# Mutating a minibinder against the toxin RelE

The surface this binder covers on the addiction module toxin RelE, from Mediterranea, is largely helical. Leucine, phenylalanine and methionine side chains form a greasy patch, with charged residues, loops and a strand around it.

Target sequence: MDTLKIKWHKRAQVYFDSINTWYLHNLGEQAASHFSKDVLKTTELLSHFPMMGTVDAFYSKGKRIYYSFLIHPKYRIVYRFTKTTLYIVALRATAMKG

The binder is a 93-residue minibinder that presents its second and third helices to this patch.

Starting sequence: MERLRRLVAEAAEIFRANGGQRQERLLRQNFEIVKANYTAKMLRIFALAVEQLGISWEEDVRKRGAGFTDEEIDEVLARIQRIANRITDIANQ

Predicted structure:
Amino acid sequence: MDTLKIKWHKRAQVYFDSINTWYLHNLGEQAASHFSKDVLKTTELLSHFPMMGTVDAFYSKGKRIYYSFLIHPKYRIVYRFTKTTLYIVALRATAMKG
Amino acid sequence: MERLRRLVAEAAEIFRANGGQRQERLLRQNFEIVKANYTAKMLRIFALAVEQLGISWEEDVRKRGAGFTDEEIDEVLARIQRIANRITDIANQ
């Protein structure tokens, strides 16, 4: 049983909620549901295969190694993991040049 | 397990042949986890992982400007998707 427990950093959860609310109010329930399902499907995937992301150089400037993973063209999950736990530390827009 | 092993080998070759060395490595690493916990649920998650490796490969080749046409990219993605579908079929038996 190697499925990691999922823990969201508070700021990541707040940002996820704010994006979901924005979709709901501006683009409707189907758009919001699609976004939230994609994020949750991705976190479940990473709880089984945490090594699928790439090292995130921006977040990895300190002592810890962070990974990012593309959810679809607009967003990346930034995360780290231990032997037992997947930590969702940020959601961010797909990186632009520079 | 033999069908899954053949499907993984097929996907690995598709990635290797198309400049997807990172995706090939990740595919093989994920397969080791599946072998260690061989269940229908894990196979369904693995099929999703295979699909996502295809998307990851597309992102890499588009960023690198690797000279793939949209049609060539669509062809690779379709081949990977068919493999993912066949893995899902194994999970459903």
């Amino acid at each position: 049983m190697d499925t990691l427990k999922i823990k969201w950093h508070k700021r990541a959860q707040v940002y996820f909620d704010s994006i979901n609310t924005w979709y709901l109010h501006n683009l409707g329930e189907q758009a919001a549901s699609h976004f939230s399902k994609d994020v949750l499907k991705t976190t479940e995937l990473l709880s089984h295969f945490p090594m699928m992301g790439t090292v995130d150089a921006f977040y990895s400037k300190g002592k810890r190694i962070y990974y990012s993973f593309l959810i679809h063209p607009k967003y990346r999950i930034v995360y780290r993991f231990t032997k037992t736990t997947l930590y969702i530390v940020a959601l961010r827009a797909t990186a632009m040049k520079g | 397990m033999e069908r899954l092993r053949r499907l993984v080998a097929e996907a690995a070759e598709i990635f290797r042949a198309n400049g997807g060395q990172r995706q090939e490595r990740l595919l093989r690493q994920n397969f080791e986890i599946v072998k260690a916990n061989y269940t229908a649920k894990m196979l369904r998650i693995f099929a999703l992982a295979v699909e996502q490796l295809g998307i990851s490969w597309e992102e890499d080749v588009r960023k690198r400007g690797a000279g793939f046409t949209d049609e060539e990219i669509d062809e690779v993605l379709a081949r990977i998707q068919r493999i993912a579908n066949r893995i899902t079929d194994i999970a459903n038996q």

All structures here are predictions, and each binding outcome is computed from them rather than measured. Each mutant is made from the running best, initially the starting design, and compared with it.

## Q29L + I33V + M42S + L48D

On binder helix 2, Q29 grazes target M51 and I33 rests on target F49. On helix 3, M42 meets target H48 and F49, and L48 meets target K41. Predicted binding with these mutations worsens sharply. The mutant cannot be placed reliably. Lost hydrophobic surface is a plausible cause, though no single mutation can be blamed.

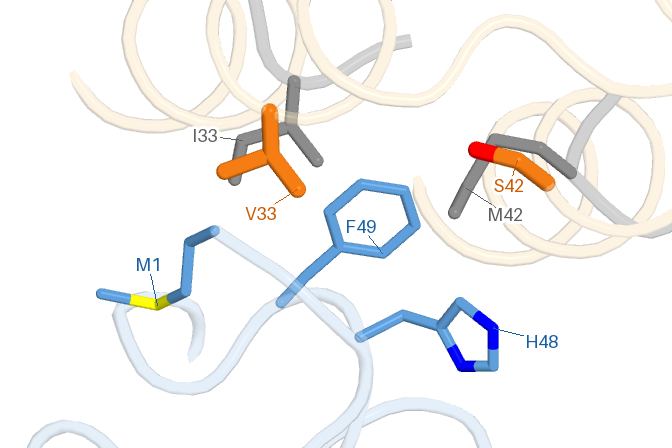
I33V and M42S near target M1, H48 and F49, with old side chains gray, new ones orange and target residues blue. Throughout, dashed lines are the polar contacts of just the one model drawn; some don't hold up in repeat predictions, and the text doesn't count them.

## I45Q

Binder I45, on helix 3, lies against target H48 and F49. The modelled interaction between the target and the I45Q variant is essentially unaffected, so the starting design stays. The glutamine contacts target E44 and H48 and hydrogen-bonds to the backbone of target L45, perhaps offsetting the lost phenylalanine contact.

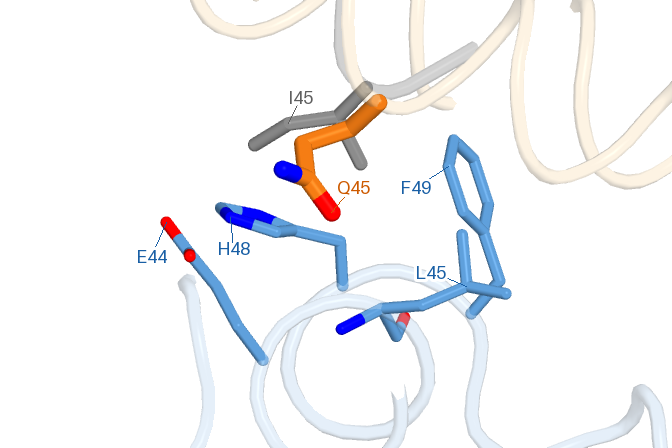
I45Q with target E44, L45, H48 and F49.

## F46I + L48E + L53W

These helix 3 residues touch target F49, K41 and M52, respectively. The mutations are expected to leave the binder holding the target far less tightly. No dependable complex emerges. Glutamate could in principle pair with the lysine, but any such benefit appears outweighed in this combination.

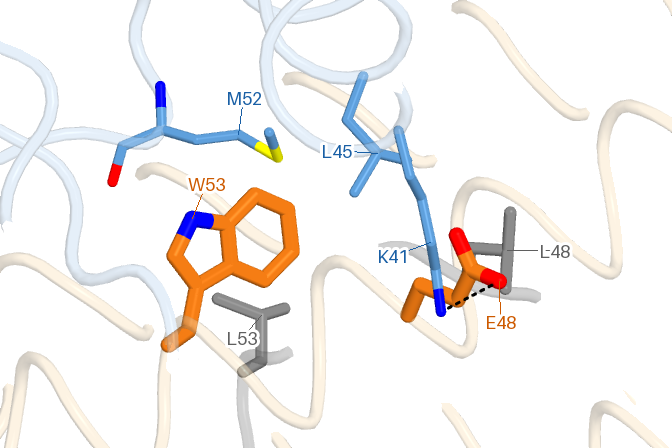
L48E and L53W with target K41, L45 and M52.

## R22S + E24L + I45Q

On binder helix 2, R22 skims target M52 and T54, while E24 has no lasting contact. Binder I45 meets target H48 and F49. This variant is one to drop, with much worse predicted binding. Its placement is uncertain. Since I45Q alone is neutral, suspicion falls on the other mutations or the combination.

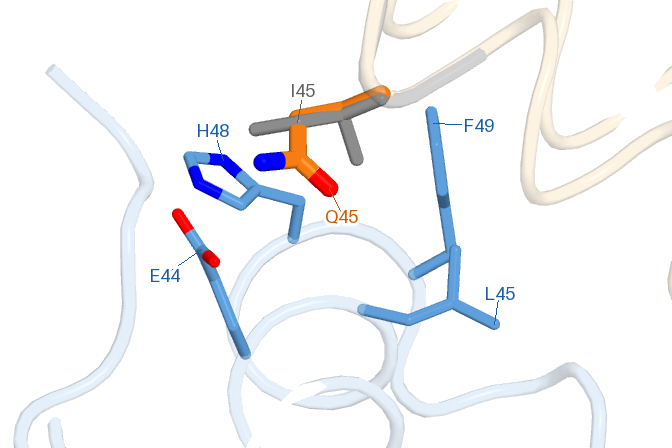
I45Q, overlaid on the earlier design's pose, with target E44, L45, H48 and F49.

## K41Y

The binder's own K41, on helix 3, only brushes target E44. Predicted binding with K41Y improves, and this becomes the running best. The tyrosine lies against target E44 and H48 and hydrogen-bonds to both. A rigid ring with a polar tip probably suits this edge of the patch better than a flexible lysine.

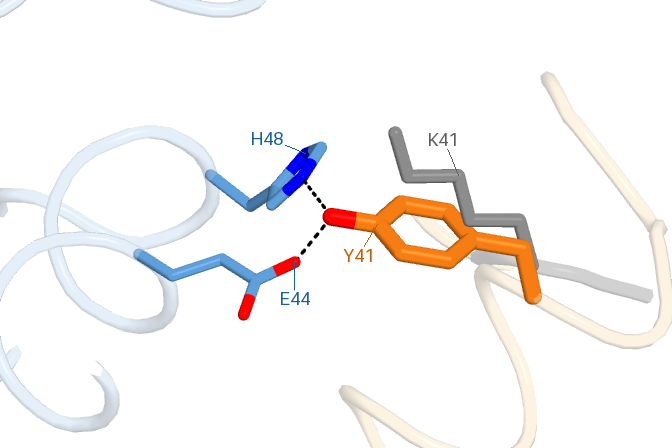
K41Y with target E44 and H48.

## L48F

In the running best, binder L48 contacts target K41 and L45. The computed interaction between the target and the L48F variant suffers, so leucine stays. The phenylalanine touches the same residues, and the contacts do not explain the loss.

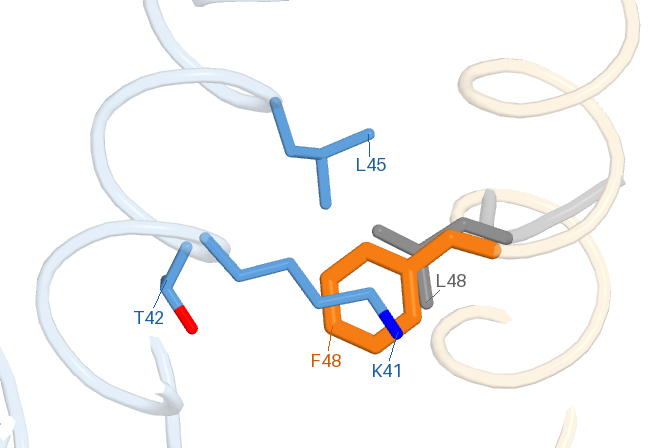
L48F with target K41, T42 and L45.

## R22M + L26A + Q52I + E59F

Binder R22 grazes target M52 and T54, and binder L26 meets target M51. On helix 3, Q52 rests on target F69 and E59 forms a salt bridge with target R76. These mutations are predicted to loosen binding greatly. The mutant finds no convincing position, possibly because packing and a charge pair are disturbed together.

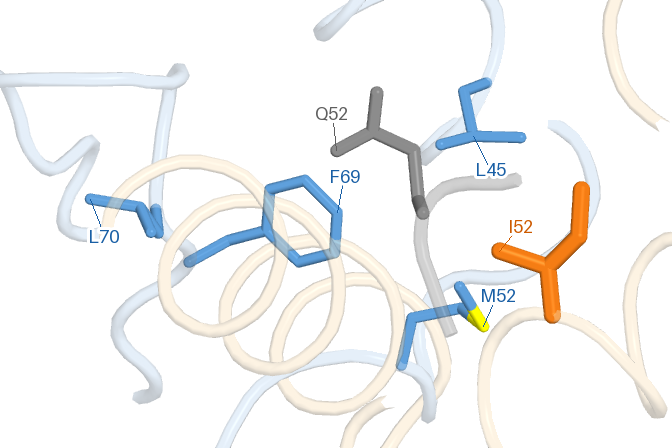
Q52I, overlaid on the earlier design's pose, with target L45, M52, F69 and L70.

## N37H

Binder N37 sits in a loop and makes no consistent contact with the target. The N37H variant is dropped, as its predicted binding is far worse. The histidine just reaches target M1, and binder A49 gains contact with target M52. Neither explains the loss, though asparagine may help shape the loop.

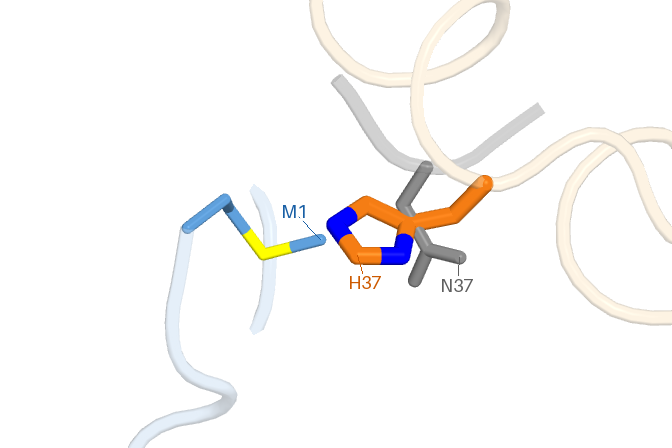
N37H with target M1.

## L26I + Q29E + I45Q

Binder L26 leans on target M51, which binder Q29 only grazes. Binder I45 now contacts target E44, L45, H48 and F49. Predicted binding with these mutations improves, and all three join K41Y in the running best.

Binder I26 shifts to target M52, which binder A49 also picks up. Binder E29 remains marginal, and Q45 keeps target E44 and H48. Better packing around the methionine may contribute. I45Q was neutral alone, but that was without the neighboring tyrosine, so the credit cannot be divided.

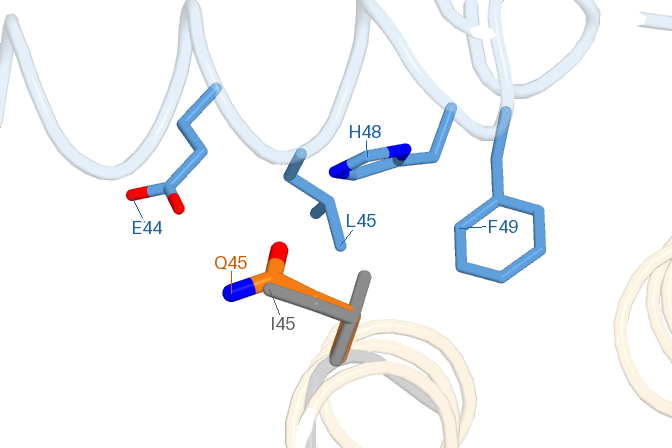
I45Q with target E44, L45, H48 and F49.

## I33Y

Binder I33 sits against target F49 and M51. The modelled interaction between the target and the I33Y variant suffers badly. This one change leaves no trustworthy docking, suggesting that the hydrophobic site cannot accommodate a long ring with a hydroxyl.

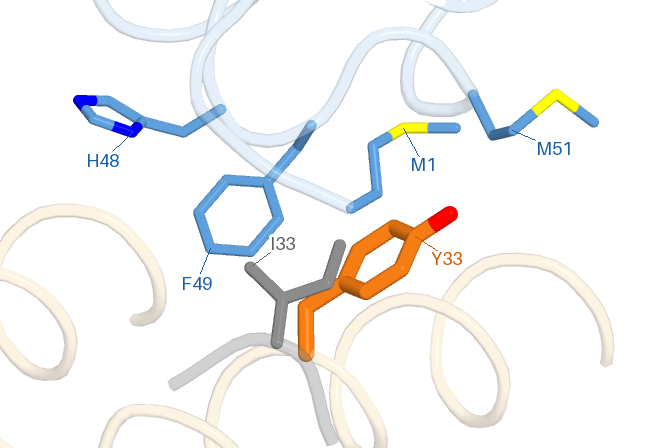
I33Y with target M1, H48, F49 and M51.

## N30L + V34S + E59L

N30 and V34, on binder helix 2, both touch target F49, while binder E59 pairs with target R76. The mutations are expected to leave binding much weaker. The complex is poorly defined. Serine beside the phenylalanine may cost hydrophobic contact, but its effect is not isolated.

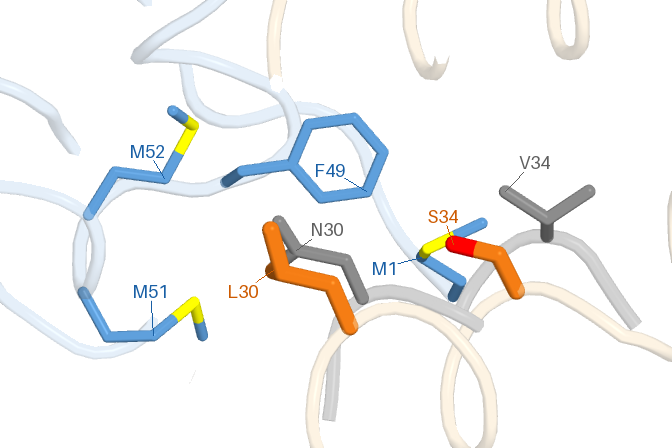
N30L and V34S with target M1, F49, M51 and M52.

## R22S + A49E + Q52W

Binder R22 skims target M52, G53 and T54. Binder A49 nestles against target F49 and M52, and binder Q52 against target F69. This variant is discarded, with far poorer computed binding. No reliable arrangement is found. A charged glutamate in the alanine's small, greasy site is a likely liability, and the tryptophan may add crowding.

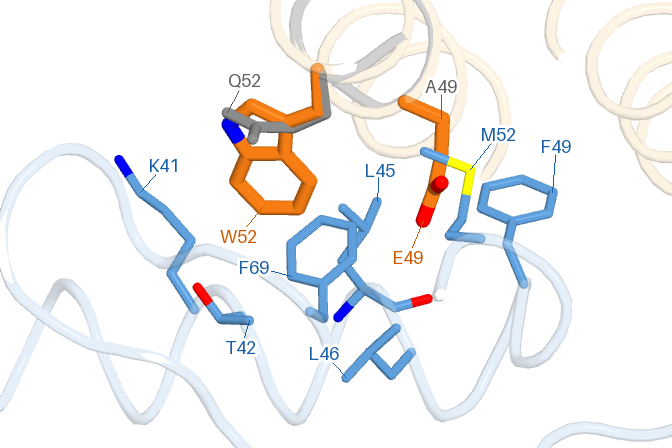
Q52W and A49E, overlaid on the earlier design's pose, with target residues including L45, F49, M52 and F69.

## R22T + N30L + Y41E + Q45F

Binder R22 lightly touches target M52 through T54, binder N30 meets target F49, and binder Y41 and Q45 both engage target E44 and H48. Predicted binding with these mutations worsens greatly. The binder's position is unresolved. Trading the hydrogen-bonded tyrosine for a negative charge near target E44 plausibly contributes.

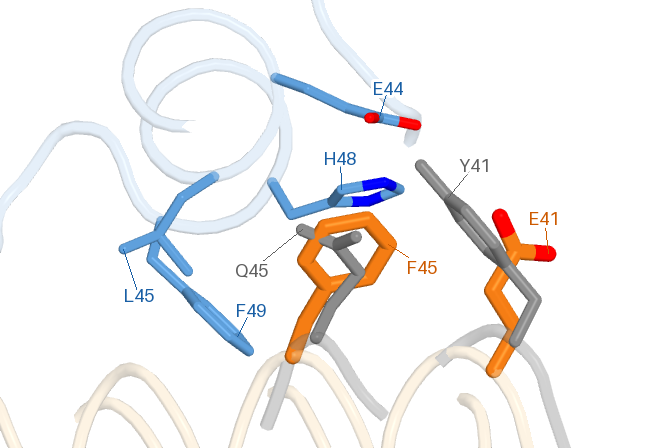
Q45F and Y41E with target E44, L45, H48 and F49.

## R22A + L48W + I55F

Binder R22 brushes target M52 through T54. On helix 3, L48 contacts target K41 and I55 contacts target H72. The predicted interaction between the target and this variant suffers heavily.

Binder A22 loses touch, W48 spreads over target K41, T42 and L45, and binder F55 keeps target H72. Binder N30 gains target M52 and a hydrogen bond to the backbone of target M51. However, binder Q45 loses target E44, and binder A49 trades target F49 for L45. The larger rings may be shifting the binder out of its seat.

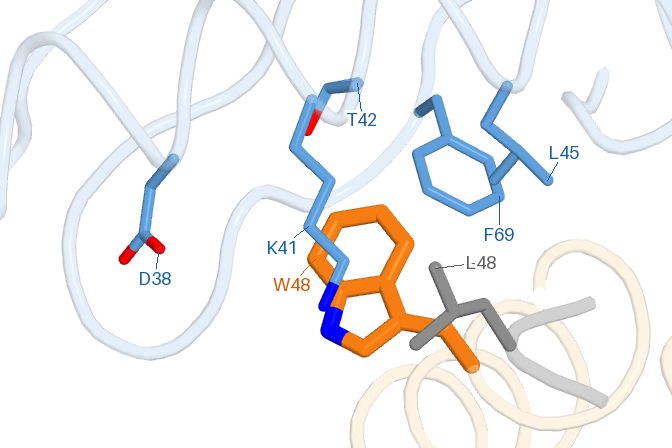
L48W with target D38, K41, T42, L45 and F69.

## I26L + Y41W + Q45F + L48E

Binder I26 touches target M52, binder Y41 and Q45 share target E44 and H48, and binder L48 meets target K41. The mutations are predicted to leave the binder far less tightly bound. No credible pose results. Tryptophan and phenylalanine may serve the polar edge poorly, although the other changes could matter as much.

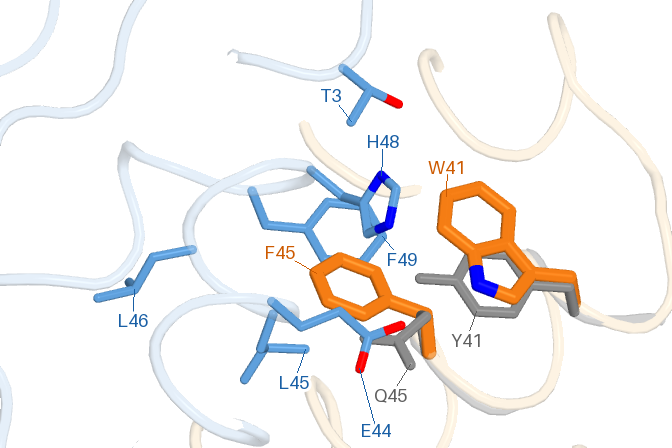
Y41W and Q45F, overlaid on the earlier design's pose, with target residues including E44, L45, H48 and F49.

## R25N + N30V + L48F + E59L

R25, on binder helix 2, has no persistent contact. Binder N30 touches target F49, binder L48 touches target K41, and binder E59 bridges to target R76. This variant is a keeper: it is predicted to bind better and becomes the running best.

Binder N25 stays clear, V30 keeps target F49, and F48 covers target K41 and L45. Binder L59 exchanges the salt bridge for contact with target L70. Binder E29 settles onto target M51, and binder Q45 reaches target F49 as binder F46 leaves it. Added hydrophobic contact may explain the gain, but context seems to matter, since L48F lost ground alone and E59L appeared in a losing combination.

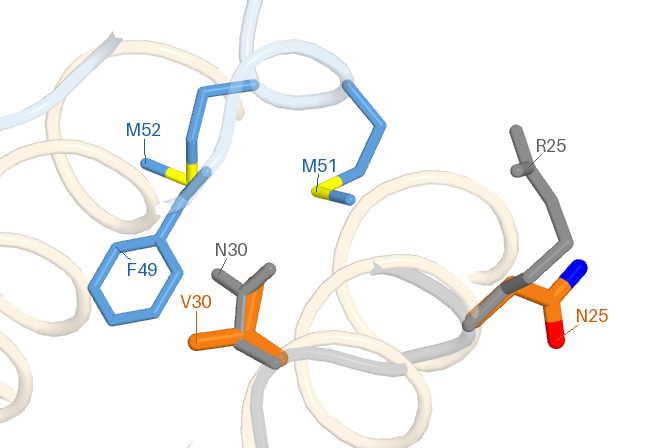
N30V and R25N with target F49, M51 and M52.

## I33P

Binder I33 now contacts target M1, F49 and M51. Computed binding with I33P worsens drastically. The mutant cannot be docked with confidence. Proline lacks the backbone NH needed for helical hydrogen bonding, so it probably distorts helix 2 while also removing the isoleucine's packing.

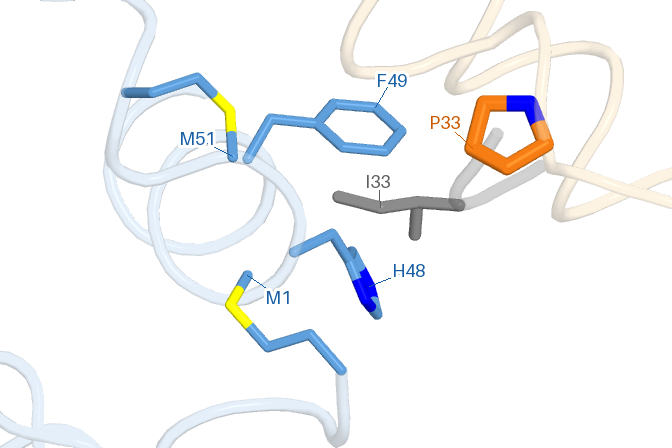
I33P, overlaid on the earlier design's pose, with target M1, H48, F49 and M51.

## I26N + E29Q + F48L + A49S

Binder I26 and E29 rest on target M52 and M51, respectively. Binder F48 covers target K41 and L45, and binder A49 meets target F49 and M52. The modelled interaction between the target and this variant suffers severely. Its geometry is uncertain, but placing polar asparagine and serine beside target M52 could weaken the hydrophobic center.

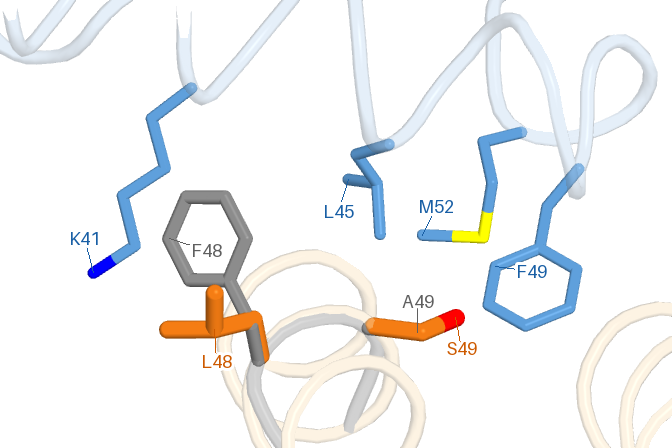
A49S and F48L, overlaid on the earlier design's pose, with target K41, L45, F49 and M52.

## R22K + I33F + I55Y + L59K

Binder R22 grazes target G53 and T54, and binder I33 contacts target M1, F49 and M51. Binder I55 and L59 meet target H72 and L70, respectively. The mutations are expected to leave binding much looser.

Binder K22 just reaches target T54 and Y55 retains target H72, but F33 keeps only target F49 and K59 has no stable partner. The lost methionine and leucine contacts are a reasonable explanation.

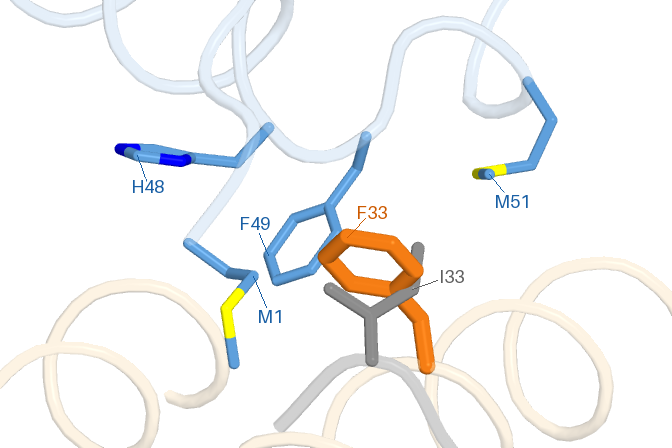
I33F with target M1, H48, F49 and M51.

## R25N + L26I + Q29E + N30V + K41Y + I45Q + L48F + E59L

The overall best design carries these eight mutations. Its predicted binding is far better than that of the starting design, and its interface is modelled with confidence.

Final sequence: MERLRRLVAEAAEIFRANGGQRQENILREVFEIVKANYTAYMLRQFAFAVEQLGISWELDVRKRGAGFTDEEIDEVLARIQRIANRITDIANQ

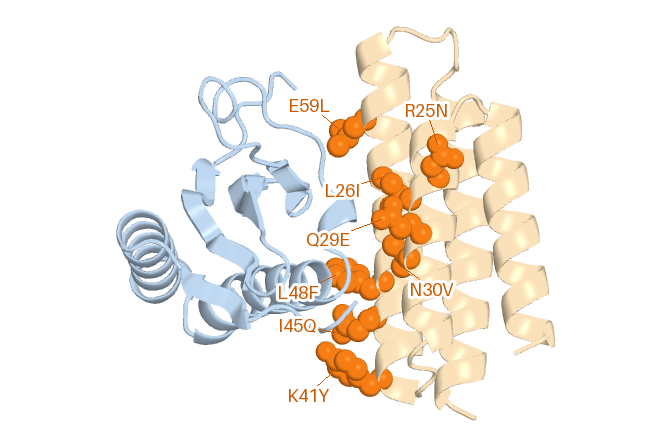
The whole final complex, with the target pale blue, the binder pale orange and side chains that differ from the start as orange spheres.

The predictions favor compact hydrophobic side chains around target F49, M51 and M52. Binder I26, V30, I33 and V34 supply them from helix 2, and M42, A49 and L53 from helix 3. The evidence is clearest at binder position 33, where tyrosine and proline are each very costly alone. Polar replacements at positions 26, 34, 42 and 49 also look unfavorable, though they appear only in combinations.

At target E44 and H48, the predictions favor side chains that can both pack and hydrogen-bond. Binder Y41 is the only gain isolated by a single mutation, and glutamine is accommodated beside it at position 45. Further along helix 3, binder F48 covers target K41 and L45, while binder Q52, I55 and L59 meet target F69, H72 and L70, respectively. Phenylalanine at binder position 48 is favored only alongside its companion mutations, and in that setting the salt bridge to target R76 is dispensable.

The predictions argue against acidic residues at binder positions 41, 48 and 49 and larger rings at 52, 53 and 55, all on evidence from combined mutations. They also favor leaving the binder's loop residue N37 alone, and perhaps R22, which is changed only in losing combinations, even though neither makes much contact with the target.